Client: The target is a STAS domain-containing protein from Streptomyces. Its site is a set of helices and neighbouring loops, with both hydrophobic and polar side chains.

The target sequence: MLHVTDRAGDHVTATLPEDVDLDTTPGLRALGDRMIDEGCRHLTLDASRVAVLDSTGITALIAWYQRLVALDGSLTVTGLSEHLSALLVRLGLHGVITEPDAPVTDPAGGV

The starting design, an 84-residue minibinder: SLKEYQEEVQRLFIQIANYKDQLLNLKQKHPNEPASEEMKEIFEKLKKTAKEFARVKRKVGGEDEEDAKYVEGIVKEMRNLVYN

Predicted starting complex, target first:
């Protein structure tokens, strides 16, 4: 379900499934939490296949983020669709669990 | 400032997500039991935090009604989990 594509020291890259929701999140959570237990500190999640990300799925991403930050690590989520990326920005999660190069919100237009 | 309100939106939503995670974990541990006092207390905190999220989103503007509805959907879902 969560598919590990690379593991190098405390860095792990994994691919999220098409559905990240109430039904799939318990299994994803168990695998992600186990990777952190086993020493993962920098987790990159490829979200390019994600079609559904509901509030249960977002809660899991936040839980991993908070846990990794507490361990001086990082969570990076890449490849989110424009729609899902925009939702995360509106929920205040831009720059927390989205792509490092995601657009920075600047309502004053100073950039 | 708008940046201060956007930072507050982030803080509040993360808090909402943490309360949801706590409720889901407690329910998983006791799936066939009535809601504990702890679950009811967390739900009340979730409701309060969701109300503050909606208030702050109005200060930020834009799609504030849609985002408030998203969070209110979380509250409704957790209400059902706790009291049903």
């Amino acid at each position: 379900m969560l598919h590990v594509t690379d593991r190098a020291g405390d860095h792990v890259t994994a691919t999220l499934p098409e559905d990240v929701d109430l039904d799939t999140t318990p299994g994803l959570r168990a695998l992600g939490d186990r990777m952190i237990d086993e020493g993962c500190r920098h987790l990159t999640l490829d979200a390019s296949r994600v079609a559904v990300l509901d509030s249960t799925g977002i809660t899991a991403l936040i839980a991993w983020y908070q846990r990794l930050v507490a361990l001086d690590g990082s969570l990076t989520v890449t490849g989110l669709s424009e729609h899902l990326s925009a939702l995360l920005v509106r929920l205040g999660l831009h720059g927390v669990i989205t792509e490092p190069d995601a657009p920075v919100t600047d309502p004053a237009g100073g950039v | 400032s708008l940046k201060e309100y956007q930072e507050e939106v982030q803080r509040l939503f993360i808090q909402i997500a943490n309360y949801k995670d706590q409720l889901l974990n407690l329910k998983q541990k006791h799936p066939n039991e009535p809601a504990s006092e702890e679950m009811k207390e967390i739900f009340e905190k979730l409701k309060k935090t969701a109300k503050e999220f909606a208030r702050v989103k109005r200060k930020v503007g834009g799609e504030d009604e849609e985002d408030a509805k998203y969070v209110e959907g979380i509250v409704k879902e957790m209400r059902n989990l706790v009291y049903n």

How do they meet?

Consultant: The binder's first helix lies across target I58, T59 and I62 and the loop around G92. Its second and third helices reach target R90, and the third also meets S55, L87 and L91. All structures and outcomes here are computed, with no experimental backing.

Client: Is the Q10→H design predicted to bind more tightly than the start?

Consultant: No, predicted binding is far weaker. Binder Q10, in the first helix, hydrogen-bonds to the backbone of target G92 and rests against G92 and V96. With histidine, no reliable binding arrangement emerges. The shorter, stiffer side chain probably cannot reproduce the amide's bond.

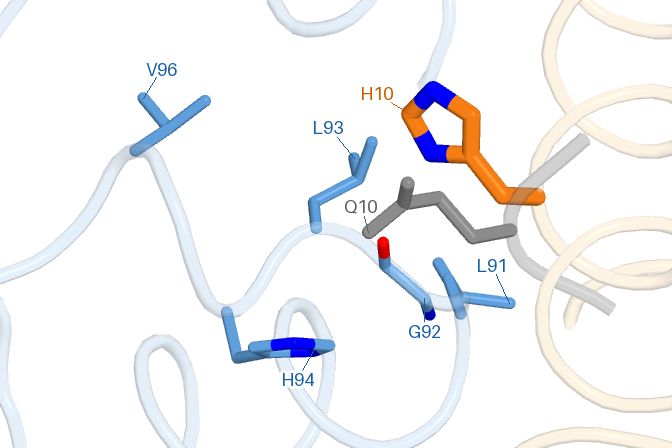
Binder Q10→H beside target G92, L93 and V96, with the old side chain gray, the new one orange and target residues blue. Throughout, dashed lines are the polar contacts of just the one model drawn; the discussion ignores those that don't recur across predictions.

Client: Which direction does predicted binding move with A17→F?

Consultant: Sharply downward. Binder A17, also in the first helix, sits against target T59 and I62. Phenylalanine reaches target S55 and I58 as well, but binder F13 loses its contact with I62. The ring seems to crowd a spot suited to a methyl group.

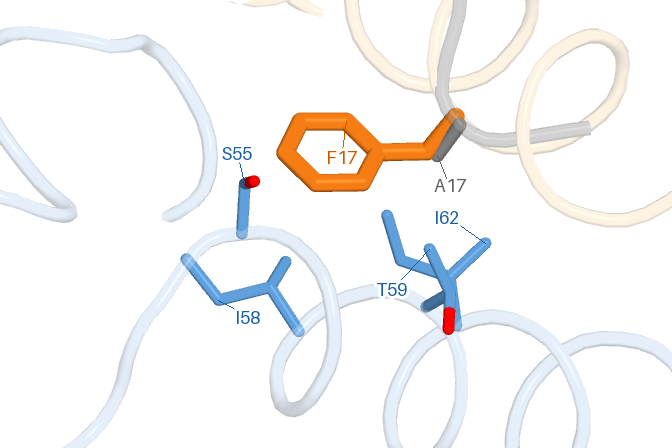
Binder A17→F among target S55, I58, T59 and I62.

Client: Say whether F13→L hurts or helps.

Consultant: It hurts predicted binding badly. Binder F13 extends from the first helix into the hydrophobic patch of target I58, I62, L91 and L93. The leucine design cannot be placed with confidence, suggesting that hydrophobicity is insufficient without the ring's size and shape.

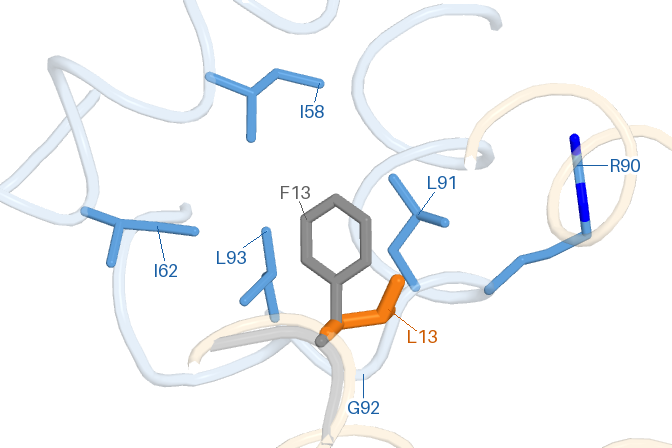
Binder F13→L, overlaid on the earlier pose, with target I58, I62, L91 and L93.

Client: Quick question: does F13→D make it bind better?

Consultant: No, it is predicted to bind far worse, with no dependable pose. Aspartate removes the ring and would bring a charge into that same oily patch, where shedding its water is likely to be costly.

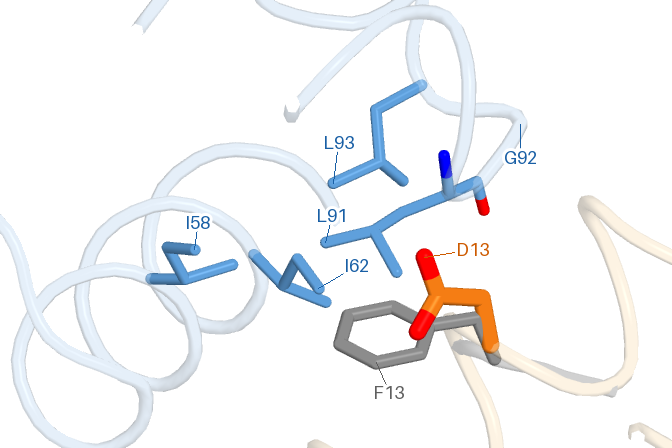
Binder F13→D, overlaid on the earlier pose, with target I58, I62, L91 and L93.

Client: Does N18→F/F53→N weaken or strengthen the grip?

Consultant: It greatly weakens the modelled grip, leaving the placement uncertain. Binder N18, in the first helix, hydrogen-bonds to target Q66, which phenylalanine's side chain cannot do. Binder F53, in the second, only grazes target L91 but may support the binder's fold. Either substitution could be responsible.

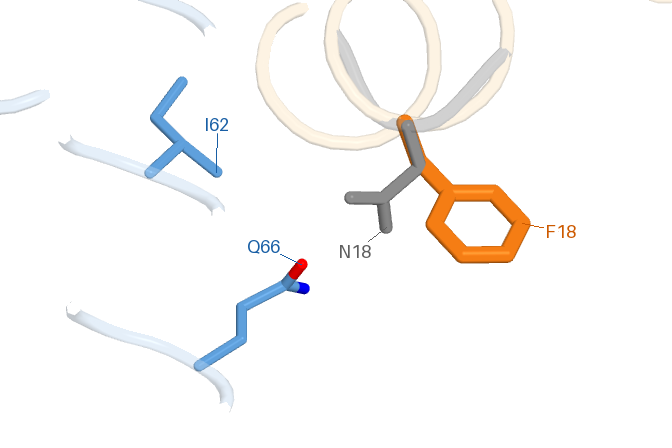
Binder N18→F, overlaid on the earlier pose, near target I62 and Q66.

Client: Does the D64→E design bind more tightly than the start?

Consultant: Yes, it is predicted to, and it becomes the current lead. Neither residue at this third-helix position keeps a steady hold on the target, but neighbouring binder E63 gains a salt bridge to target R90. The benefit may be indirect, since glutamate generally suits a helix better than aspartate.

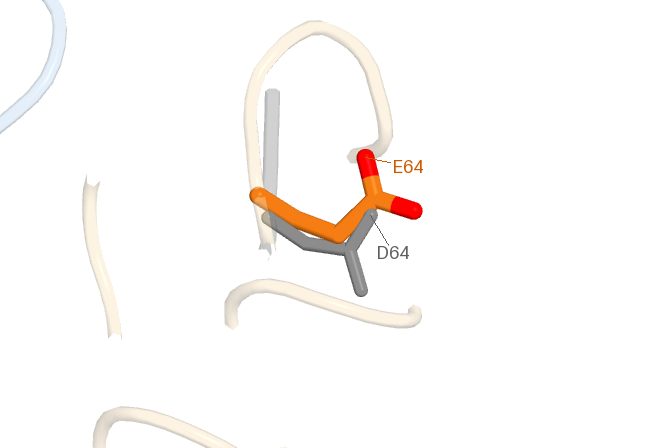
Binder D64→E, with no target residue close enough to draw.

Client: With E64 carried forward, which way does K20→H move binding?

Consultant: Downward, in the prediction. Binder K20, in the first helix, hydrogen-bonds to target S55 and T56 and leans on T56. Histidine instead rests on S55 and bonds to T59. In this design, that appears to be a poor exchange.

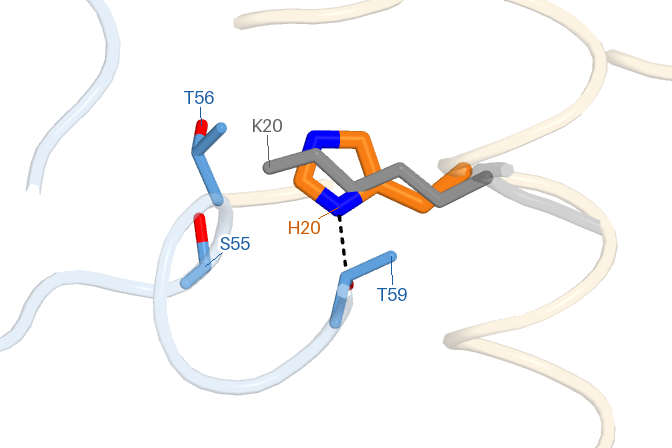
Binder K20→H beside target S55, T56 and T59.

Client: Does D21→Q hurt or help?

Consultant: It hurts computed binding greatly. Binder D21, in the first helix, forms a salt bridge with target R29. Glutamine preserves the contact with target T59 but offers R29 only a hydrogen bond, and binder E63 loses its bridge to target R90. The negative charge probably matters.

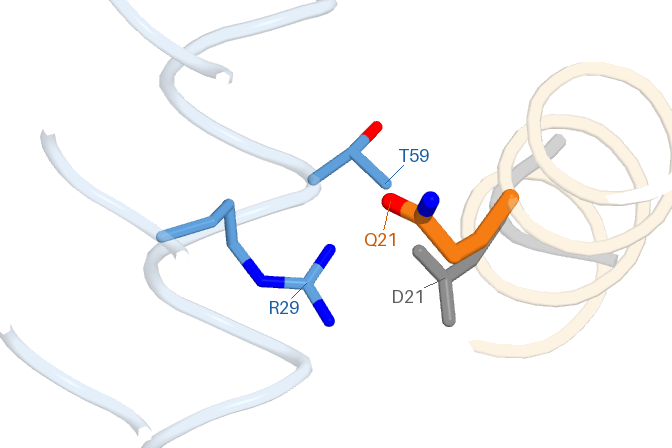
Binder D21→Q beside target R29 and T59.

Client: Does V9→W/A17→N/N18→E/K57→T make it bind better?

Consultant: No, predicted binding is far worse, and no convincing complex forms. In the current lead, binder V9 and N18 only brush the target, A17 meets target I62, and second-helix K57 bonds to the backbone of target R90. Crowding at position 17 or losing lysine's reach could explain it, but neither is isolated.

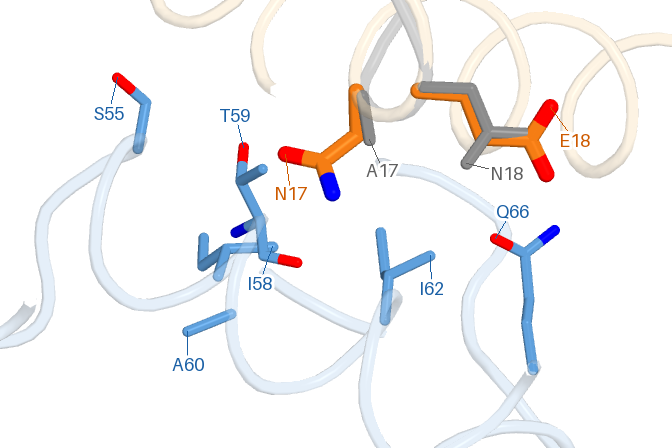
Binder A17→N/N18→E, overlaid on the earlier pose, near target T59, I62 and Q66.

Client: Does F13→Y/K20→M weaken or strengthen the grip?

Consultant: It strengthens the predicted grip, and both substitutions join the current lead. Binder Y13 keeps a ring against target I62, L91 and L93, though no longer I58. Binder M20 gives up lysine's hydrogen bonds and lies against target S55. Elsewhere, binder V9 gains contact with target L91, while binder Y70 leaves S55. Neither substitution can take the credit alone.

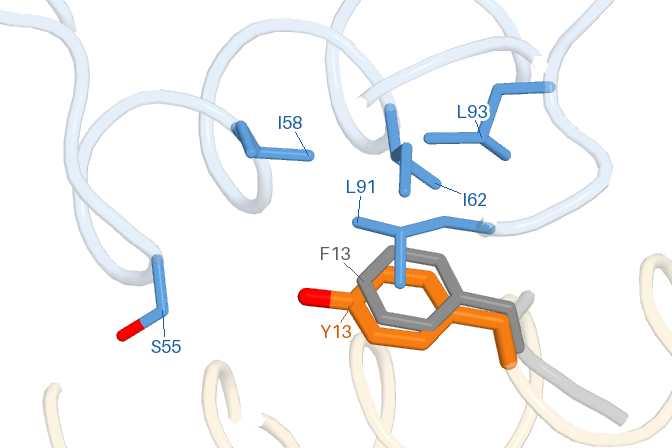
Binder F13→Y among target I58, I62, L91 and L93.

Client: Does Q10→M/Y70→W bind more tightly than the current lead?

Consultant: No, modelled binding is weaker. Binder M10 still touches target G92 but loses the backbone hydrogen bond. In the third helix, binder W70 keeps target L91 while trading L87 for S55 and I58. The missing bond would fit the Q10→H result, although the larger ring may contribute.

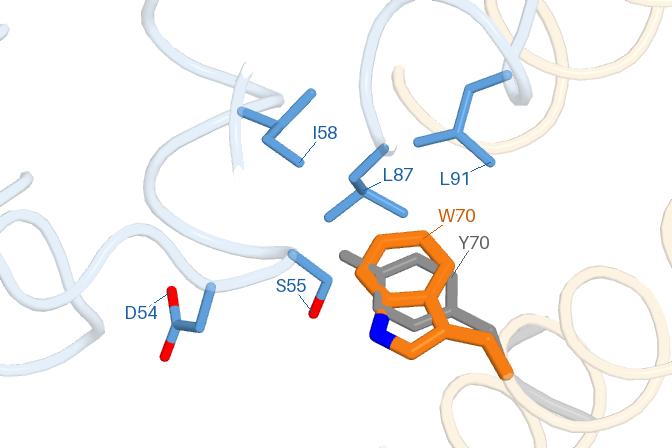
Binder Y70→W among target S55, I58, L87 and L91.

Client: Which direction does binding move with M20→H/Q28→E/K47→E/D67→M?

Consultant: Upward, by prediction, making this the current lead. Binder M67, in the third helix, exchanges a salt bridge with target R90 for packing along L87, R90 and L91, a surface suited to its flexible, nonpolar chain. Binder E64 now bridges to R90, and the backbone of binder E63 bonds to it. Binder H20 keeps target S55 and adds packing and a hydrogen bond at T59, while binder E28 and E47 make no lasting contact. Histidine fares worse than lysine in the earlier design, so its presence here does not show that it drives the gain.

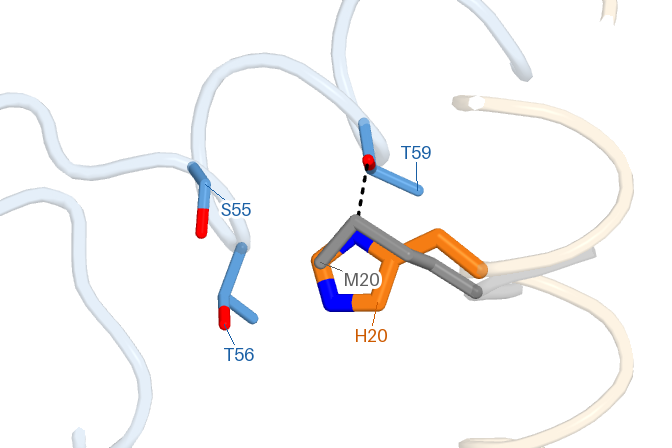
Binder M20→H beside target S55, T56 and T59.

Client: Say whether I14→W/K57→G/E64→V/I74→F hurts or helps.

Consultant: It hurts predicted binding severely, leaving no trustworthy pose. Binder K57 and E64 both hold target R90, and their replacements cannot make those side-chain bonds. Binder I14, skimming target Q66, L93 and V96, and binder I74, against target S55, both grow bulkier. Lost bonds, crowding or a helix loosened by glycine are all plausible causes.

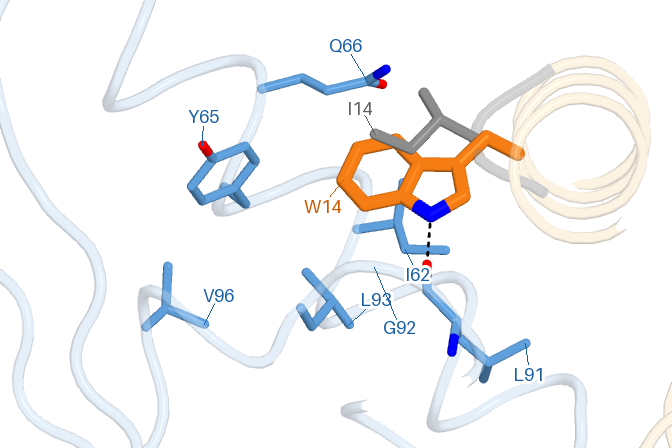
Binder I14→W near target I62, Q66, L93 and V96.

Client: Does L2→K/H20→S/E64→M/E66→R improve binding?

Consultant: No, expected binding falls steeply and the docking becomes uncertain. In the current lead, binder L2 touches target D106, binder H20 bonds to target T59, and binder E64 pairs with target R90, which binder E66 grazes. Removing both acids and adding an arginine may make this region unwelcoming to R90, though the other substitutions could matter too.

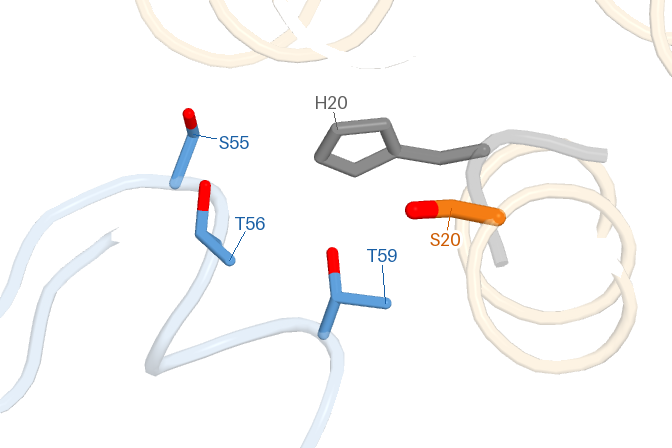
Binder H20→S beside target S55, T56 and T59.

Client: Does S1→Y weaken or strengthen the grip?

Consultant: It weakens the computed grip. Binder S1, in the loop at the chain's tip, lightly brushes target G110 and V111, and tyrosine finds no stable partner. The contacts do not explain the decline.

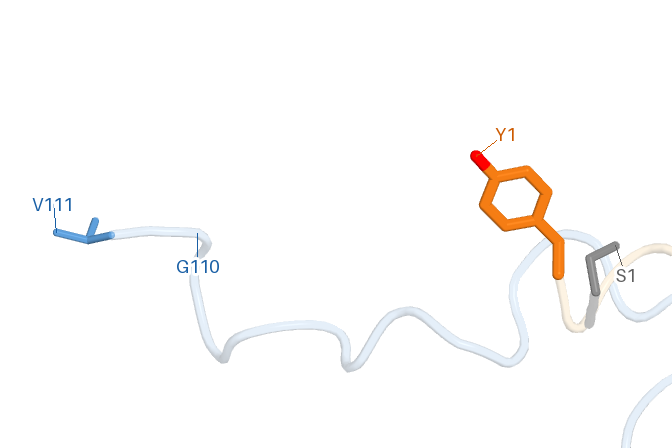
Binder S1→Y near target G110 and V111.

Client: Does I14→K/D21→E bind more tightly than the current lead?

Consultant: No, predicted binding is far weaker. Binder E21 keeps the bridge to target R29 but moves from T59 to A63. Binder K14 bonds to the backbone of target G92, while binder Q10 loses that bond. The whole binder shifts, and its Y13 loses target L93. Keeping the charge pair is apparently not enough when the surrounding fit changes.

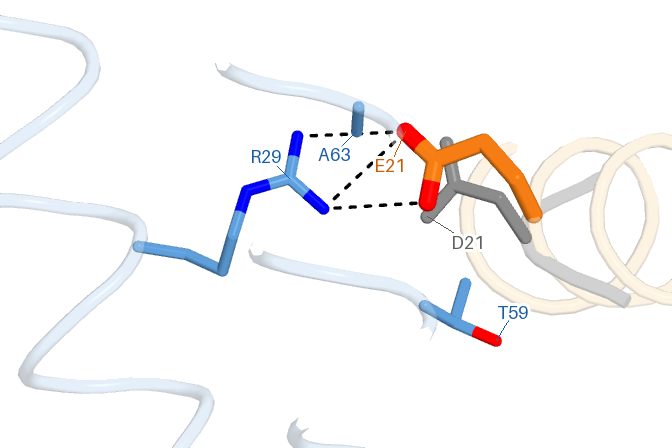
Binder D21→E beside target R29, T59 and A63.

Client: Which way does binding move with V9→I?

Consultant: Nowhere; the prediction stays about flat, so the current lead keeps valine. Binder V9, in the first helix, rests on target G92, whereas isoleucine only skims R90, L91 and G92. This position seems to tolerate a similar branched side chain.

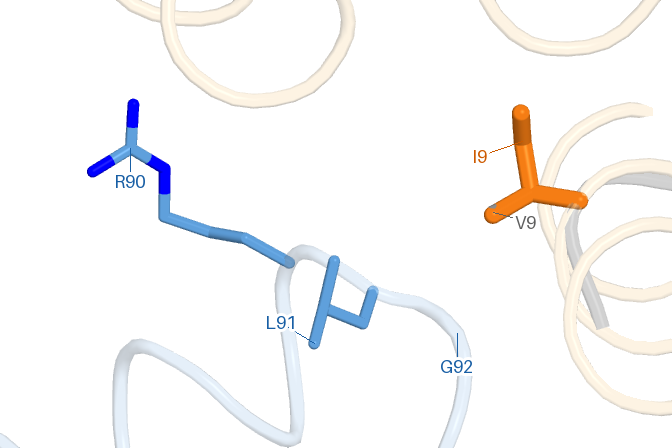
Binder V9→I near target R90, L91 and G92.

Client: Does Y13→L hurt or help?

Consultant: It hurts modelled binding greatly. Binder Y13 spans target I62, L91 and L93, but leucine retains only L93. The binder repositions, and despite some new contacts, its K57 and E63 lose their hydrogen bonds to target R90. As with F13→L, leucine appears too small for the patch.

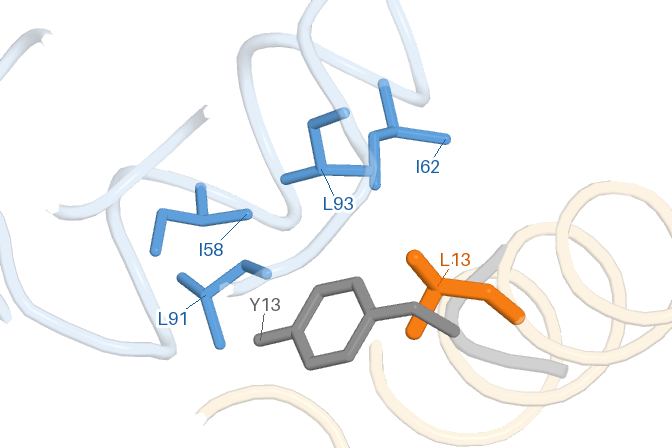
Binder Y13→L among target I58, I62, L91 and L93.

Client: Which design comes out best overall?

Consultant: The one carrying F13→Y/K20→H/Q28→E/K47→E/D64→E/D67→M. It is predicted to bind far better than the start, with a confidently modelled interface.

Its sequence: SLKEYQEEVQRLYIQIANYHDQLLNLKEKHPNEPASEEMKEIFEKLEKTAKEFARVKRKVGGEEEEMAKYVEGIVKEMRNLVYN

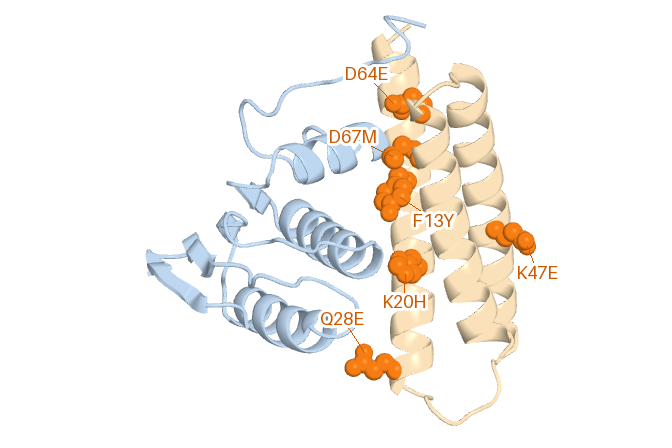
The whole final complex, with the target pale blue, the binder pale orange and side chains that differ from the start as orange spheres.

Client: What does this target want from a binder?

Consultant: On the binder's first helix, the predictions favor an aromatic ring at 13 over target I62, L91 and L93, and a small residue at 17 against I62. Flanking these, they favor glutamine at 10 for the backbone of target G92 and aspartate at 21 for target R29. Single substitutions support each of these preferences.

Around target R90, they favor binder K57 bonding to the backbone, glutamate at 64 pairing with the charge, and M67 and Y70 covering nearby target L87 and L91. Apart from the gain with D64→E, that evidence comes from combined substitutions and is less certain. Binder position 20 faces target S55 and T59, and its best side chain remains unsettled.

The predictions argue against leucine or aspartate at binder position 13, bulk at 17, losing the amide at 10 or the charge at 21, and probably against stripping target R90 of its polar partners.